The target here is the acyl carrier protein from Nocardiopsaceae, a member of a family of small helical proteins that carry growing acyl chains during biosynthesis. The binder is an antibody Fv, with its heavy chain variable domain called HC and its light chain variable domain called LC. Every structure and every outcome below is computed, not measured.

Target sequence: MSEAYDLLVDRLTNQLGLDRDEIGPDMTFEELRLDSFAMVELGLMLHEELGVFLFEEFDPQTTLAQAAERMSHTTNESAQEQQ

Starting design, with HC as VH and LC as VL: VH: EVQLQQSGPELVKPGASVKMSCKASGYSFTAYNIHWVKQKPGQGLEWIGYINPYNGKSKYNEKFKGKATLTSDKSSSTAYMELSSLTSEDSAVYYCAREPQFQYWGQGTLVTVSA VL: DIVMTQSPATLSVTPGDRVSLSCRASQSVGISVHWYRQKSHESPRLLIKYASFLASGIPSRFSGSGSGSDFTLSINSVEPEDVGVYYCQNDKGLPYTFGSGTKLEIK

Residues are numbered sequentially along each chain. In the starting model, the antibody sits on a strongly acidic patch of the target that includes E56, E57, D59 and E69, with R70 as a basic exception. HC supplies Y32 and N33 from its first loop, Y50, N52 and Y54 from its second, and E99, P100 and Q101 from its third. LC adds I31, K49, Y50, F53, L94 and Y96. Q61 of the target lies in the middle, touched by both chains. Each step below mutates the best design so far, the parent sequence.

How do A to D at position 31 and E to D at position 99, both in HC, alter the modelled interaction with the target?

Result: They leave it essentially unaltered, so the parent sequence stays. In the first HC loop, A31 packs on the target's E69 and its backbone H-bonds to R70. D31 keeps both contacts and adds an H-bond to H73, but puts a negative charge near E69. In the third loop, D99 keeps E99's salt bridge with R70 and loses its H-bond to T62. HC S28 and T30 also lose H-bonds to E69. Gains and losses may roughly cancel.

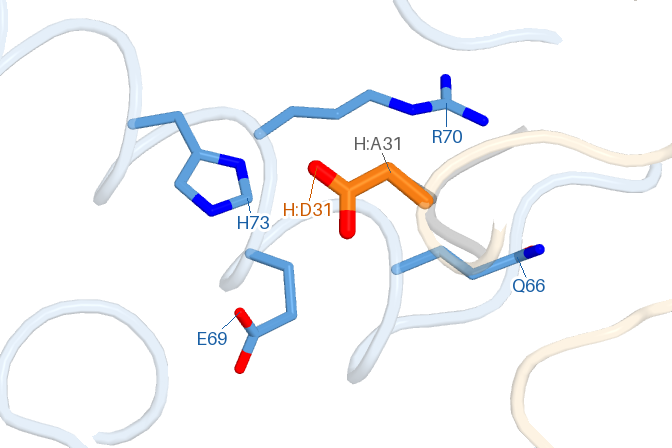
HC A to D at position 31, near target residues Q66, E69, R70 and H73; the old side chain is gray, the new one orange and the target's residues blue. Each close-up shows one of several predicted models, with close polar atoms joined by dashes; the description keeps to bonds found in a majority of the models.

If HC carries Y to V at position 32, is the binder expected to hold the target more firmly?

Result: No, far less firmly, and the parent sequence stays. Y32, in the first HC loop, H-bonds to the target's E57 and packs on R70. The model cannot place V32 with confidence. V is smaller, with neither ring nor hydroxyl, so it probably cannot replace those contacts.

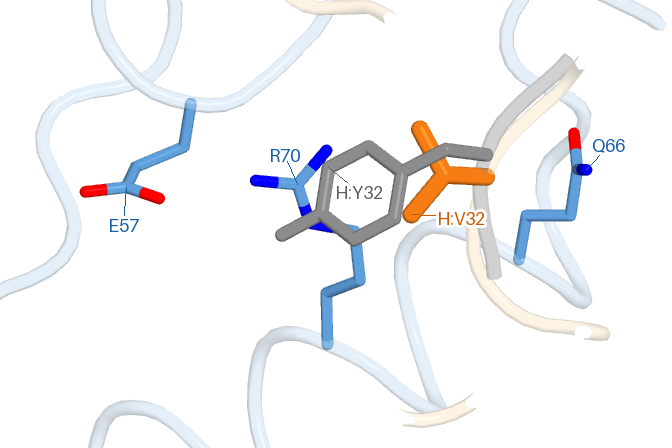
HC Y to V at position 32, near target residues E57, Q66 and R70.

In the computational model, do E to D at HC position 99 and S to N at LC position 32 together tighten or loosen the complex?

Result: They tighten it, and both mutations join the parent sequence. D99 again keeps the salt bridge with the target's R70 while giving up the H-bond to T62. In the first LC loop, S32 only grazes S36, and N32 only grazes P60. Elsewhere, HC N55 gains an H-bond to D26, while LC I31 loses its contacts with S36 and F37. The new N55 contact may help, but the step does not separate the two mutations.

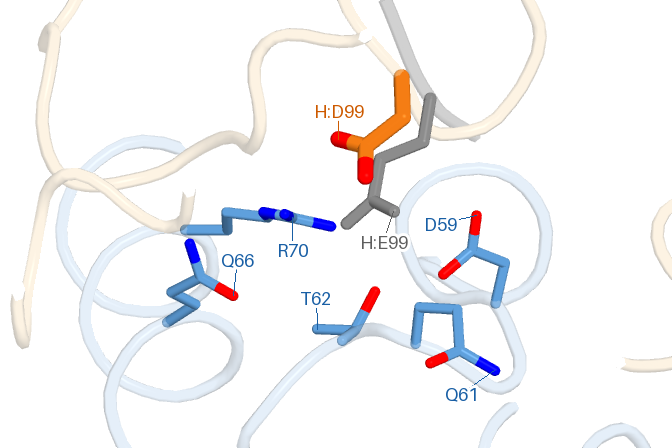
HC E to D at position 99, near target residues D59, Q61, T62, Q66 and R70.

Would F to L at HC position 102 leave the binder binding the target any differently from the parent sequence?

Result: No, essentially no differently by prediction, so the parent sequence stays. Position 102 is in the third HC loop, and neither F nor L touches the target steadily. Around it, HC Q101 gains H-bonds to D59, while LC K49 loses its salt bridge with E56. This mix offers no clear reason to expect a change.

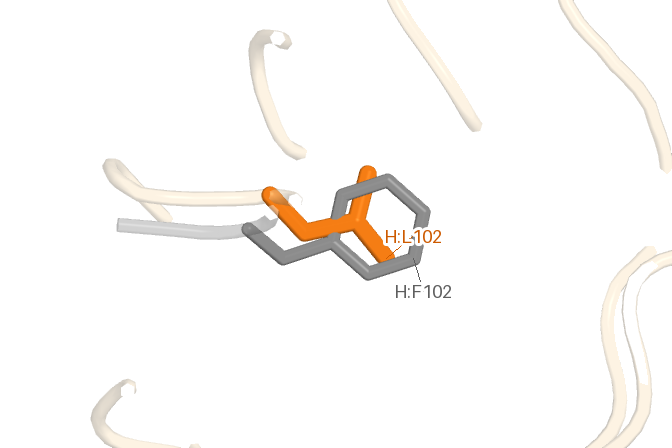
HC F to L at position 102, with no target residue close enough to be drawn.

Is the variant with N to V at HC position 52 and F to Y at LC position 53 a stronger binder?

Result: No, it is predicted to be weaker, and the parent sequence stays. In the second HC loop, N52 H-bonds to the target's Q66; V52 merely brushes it. In the second LC loop, F53 only grazes E56, whereas Y53 packs on F55. HC Y54 gains H-bonds to D26 and T63, but HC N55 loses its contacts with D26. V's inability to H-bond through its side chain is a likely part of the cost, though the pair is not separated.

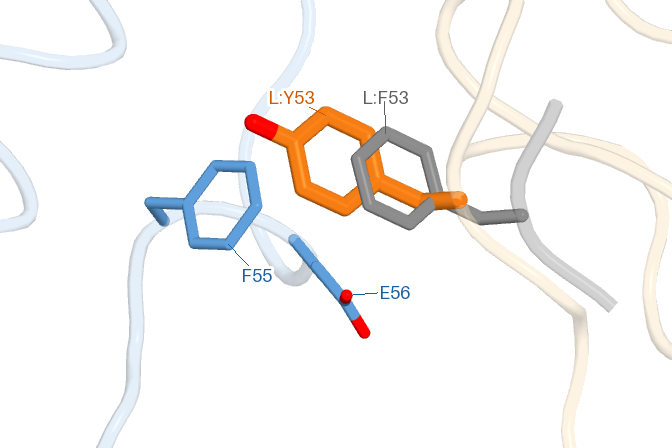
LC F to Y at position 53, near target residues F55 and E56.

How do Y to R at HC position 54 and L to Q at LC position 94 alter the modelled interaction?

Result: They diminish it severely, and the parent sequence stays. In the second HC loop, both Y54 and R54 pack on the target's A65. In the third LC loop, L94 packs on Q61, but Q94 only grazes E30. HC N55 also stops packing on D26. Losing the nonpolar L94 contact may matter, but the blame cannot be assigned to either mutation.

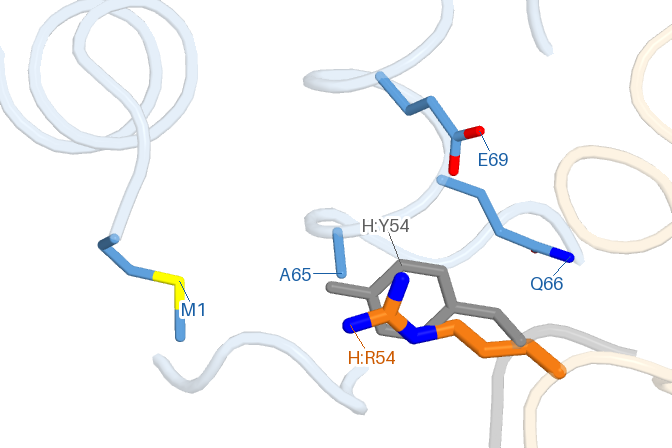
HC Y to R at position 54, near target residues M1, A65, Q66 and E69.

With Y to K at LC position 96, is the binder expected to hold on more firmly?

Result: No, far less firmly, and the parent sequence stays. Y96, in the third LC loop, packs on the target's Q61. K96 has no reliably modelled position. The likeliest loss is the aromatic ring, which K's positive charge does not make up for, even with D59 nearby.

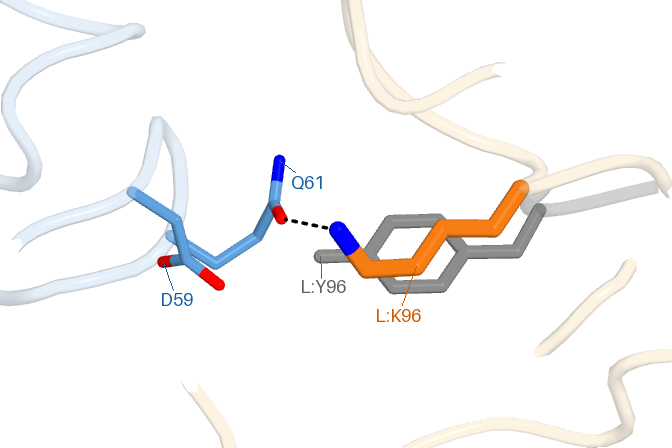
LC Y to K at position 96, near target residues D59 and Q61.

Do Y to N at position 50 and P to H at position 100, both in HC, tighten or loosen the modelled complex?

Result: They loosen it drastically, and the parent sequence stays. Y50, in the second loop, packs on and H-bonds to the target's Q61; P100, in the third, packs on E57 and D59. Neither replacement settles into a trustworthy position. N is much smaller than Y and has no ring, which may explain part of the loss, but this step cannot say which mutation does the damage.

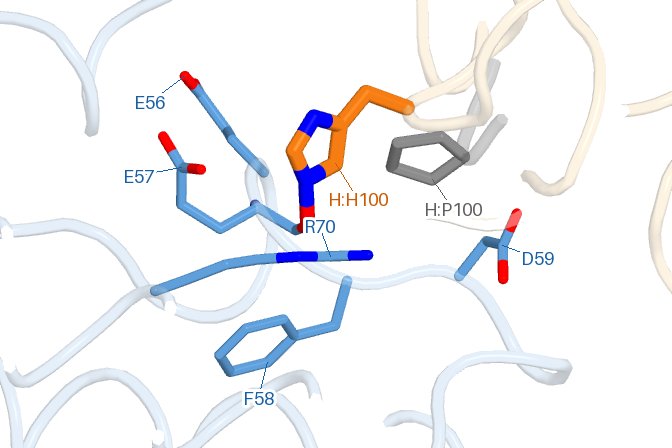
HC P to H at position 100, near target residues E56, E57, F58, D59 and R70.

Would V to I at LC position 29 leave the binder binding any differently from the parent sequence?

Result: No, the prediction is much the same, and the parent sequence stays. This first-loop position has no steady target contact with either side chain. The backbone of HC T30 gains an H-bond to the target's Q66, with no visible benefit. V and I are both nonpolar and similar in size, so a small effect is unsurprising.

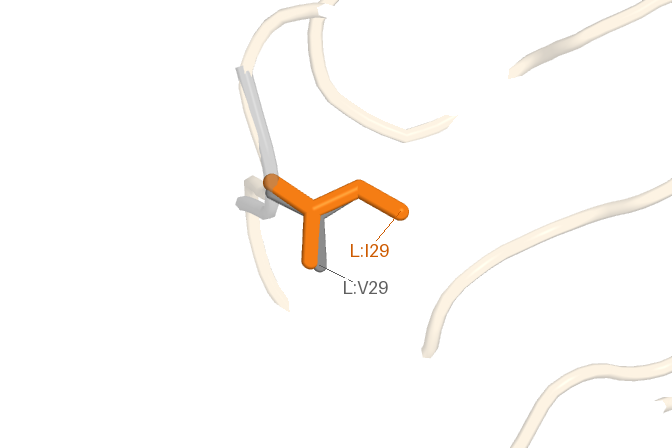
LC V to I at position 29, with no target residue close enough to be drawn.

Is the variant with S to E at HC position 28 a stronger binder?

Result: No, it is predicted to bind about as well, and the parent sequence stays. S28, in the first HC loop, H-bonds to the target's E69. E28 loses that bond and brings a like charge close to E69. Since the prediction hardly moves, this contact probably contributes little.

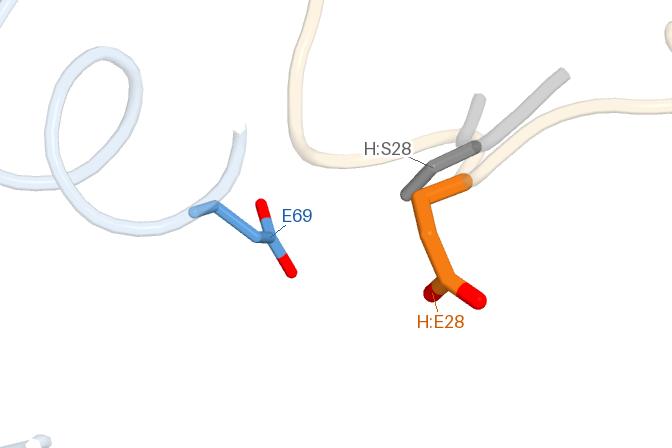
HC S to E at position 28, near target residue E69.

How does P to K at HC position 100, tried alone, alter the modelled interaction?

Result: It diminishes it severely, and the parent sequence stays. P100 packs on the target's E57 and D59, while K100 has no dependable position. Opposite charges should attract here, yet that does not rescue the variant; K's long, flexible chain is probably a poor substitute for compact P.

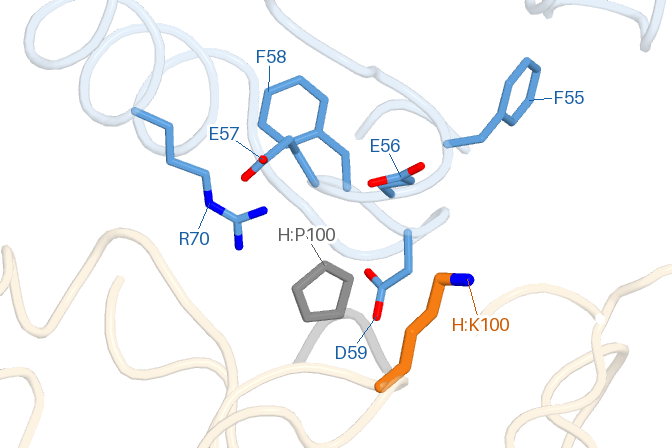
HC P to K at position 100, near target residues F55, E56, E57, F58, D59 and R70.

With K to D at LC position 92, is the binder expected to hold the target more firmly?

Result: Yes, more firmly, and D92 joins the parent sequence. In the third LC loop, both K92 and D92 only graze the target's E30 and P60. The backbone of HC T30 gains an H-bond to Q66, but the same gain came with no improvement when LC V29 became I. The contacts do not explain this result, and a negative charge near E30 would not be an obvious choice.

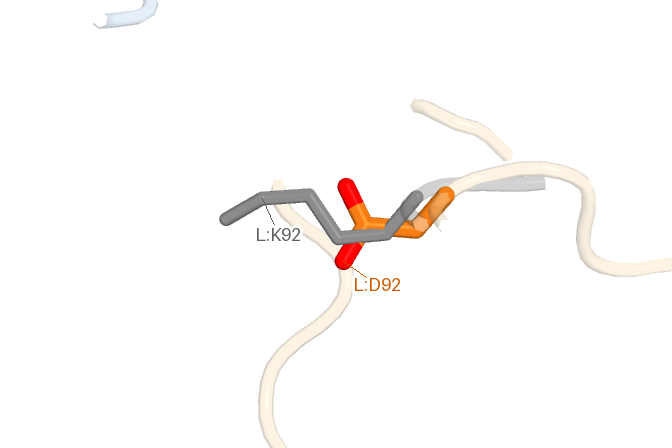
LC K to D at position 92, with no target residue close enough to be drawn.

Do K to R at HC position 57 and V to I at LC position 29 tighten or loosen the modelled complex?

Result: Neither; the prediction is about the same, and the parent sequence stays. At the end of the second HC loop, K57 only grazes the target's D26, while R57 H-bonds to its backbone. LC position 29 still has no steady contact. Meanwhile LC Y50 loses its H-bond to the backbone of F58, which may offset the gain.

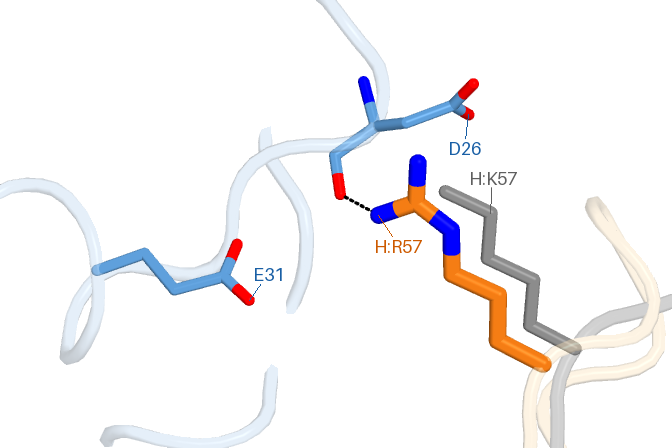
HC K to R at position 57, near target residues D26 and E31, in the variant that also carries LC V to I at position 29.

Would K to R at position 57 and F to L at position 102, both in HC, leave the binder binding any differently from the parent sequence?

Result: Yes, more strongly by prediction, and both mutations join the parent sequence. R57 again H-bonds to the backbone of the target's D26. L102, like F102, has no steady contact, but neighbouring Q101 gains an H-bond to the backbone of F58. These two added H-bonds may explain the gain, which belongs to the pair: neither mutation is shown to produce it alone.

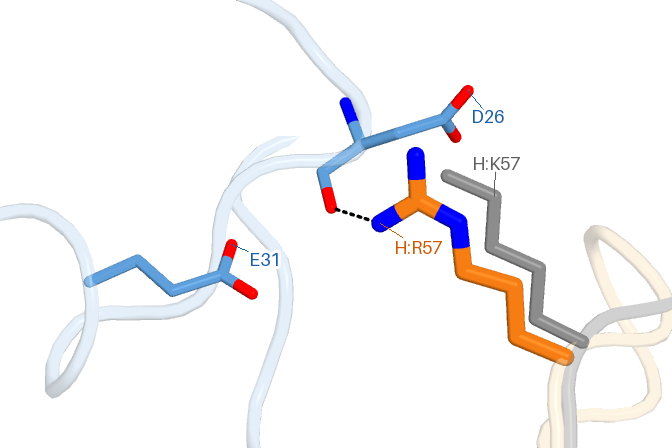
HC K to R at position 57, near target residues D26 and E31, in the variant that also carries HC F to L at position 102.

Is the variant with F to W at LC position 53 a stronger binder?

Result: No, it is predicted to bind about as well, and the parent sequence stays. In the second LC loop, F53 packs on the target's E56. W53 keeps that contact and also packs on the target's own F53. Both side chains are aromatic, which may be why the swap is tolerated.

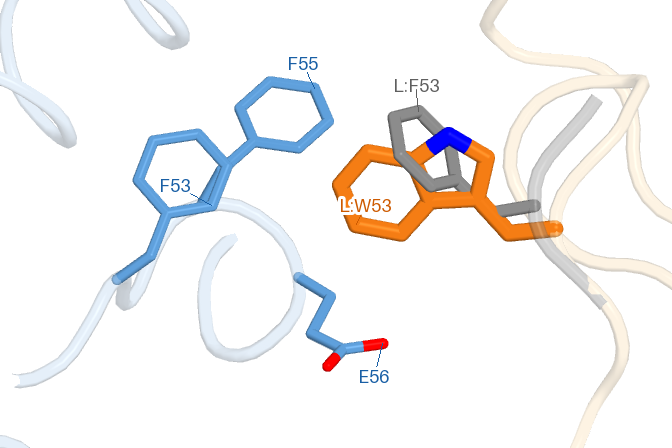
LC F to W at position 53, near target residues F53, F55 and E56.

How does R to Y at HC position 57 alter the modelled interaction?

Result: It diminishes it, and the parent sequence stays. R57 H-bonds to the backbone of the target's D26, whereas Y57 only packs on D26. HC Q101 also loses its H-bond to the backbone of E56, and LC F53 no longer packs on E56. Y lacks R's positive charge, which probably suits this acidic corner better.

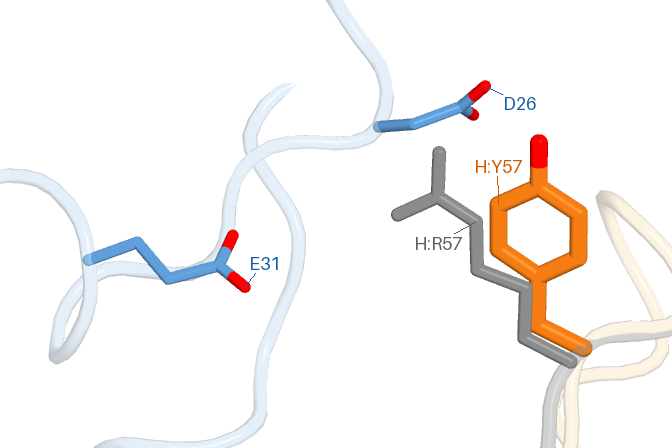
HC R to Y at position 57, near target residues D26 and E31.

The overall best is therefore the parent sequence that carries D99, R57 and L102 in HC and N32 and D92 in LC. It is predicted to bind far better than the starting design, and its modelled interface is confident.

Best design, with HC as VH and LC as VL: VH: EVQLQQSGPELVKPGASVKMSCKASGYSFTAYNIHWVKQKPGQGLEWIGYINPYNGRSKYNEKFKGKATLTSDKSSSTAYMELSSLTSEDSAVYYCARDPQLQYWGQGTLVTVSA VL: DIVMTQSPATLSVTPGDRVSLSCRASQSVGINVHWYRQKSHESPRLLIKYASFLASGIPSRFSGSGSGSDFTLSINSVEPEDVGVYYCQNDDGLPYTFGSGTKLEIK

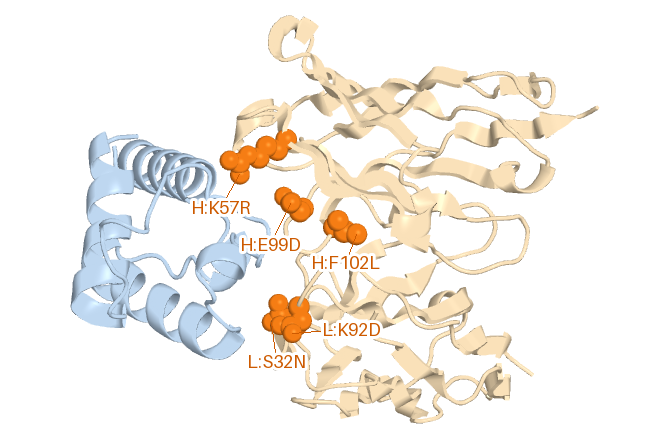
The whole final complex, with the target pale blue, the binder pale orange and the side chains that differ from the start shown as orange spheres.

What does this target want from a binder? The predictions favor aromatic side chains at HC 32 and LC 96, where V and K respectively fail badly. HC 100 favors compact P, since K alone fails and H fails alongside a second mutation. HC Y50 is worth keeping for its contacts with the target's Q61, though its only test was in that same pair. HC N52, HC Y54 and LC L94 also deserve caution: changes there lower the prediction, but only in combinations.

At the edge near D26, R at HC 57 is favored over Y; its advantage over K appears only alongside L102. At HC 99, a short acidic D keeps the salt bridge with R70, although its own benefit is not isolated. LC 53 accepts F or W, while HC 28 and LC 29 tolerate the changes tried.

The main thing to avoid is trading a well-packed ring or P for a charged chain simply because the target is acidic. K fails at both HC 100 and LC 96, and D is favored over K at LC 92 for reasons the contacts do not show. On this patch, the predictions reward charge where it finds a definite partner, as R57 and D99 do, and otherwise favor keeping the side chains that already fit.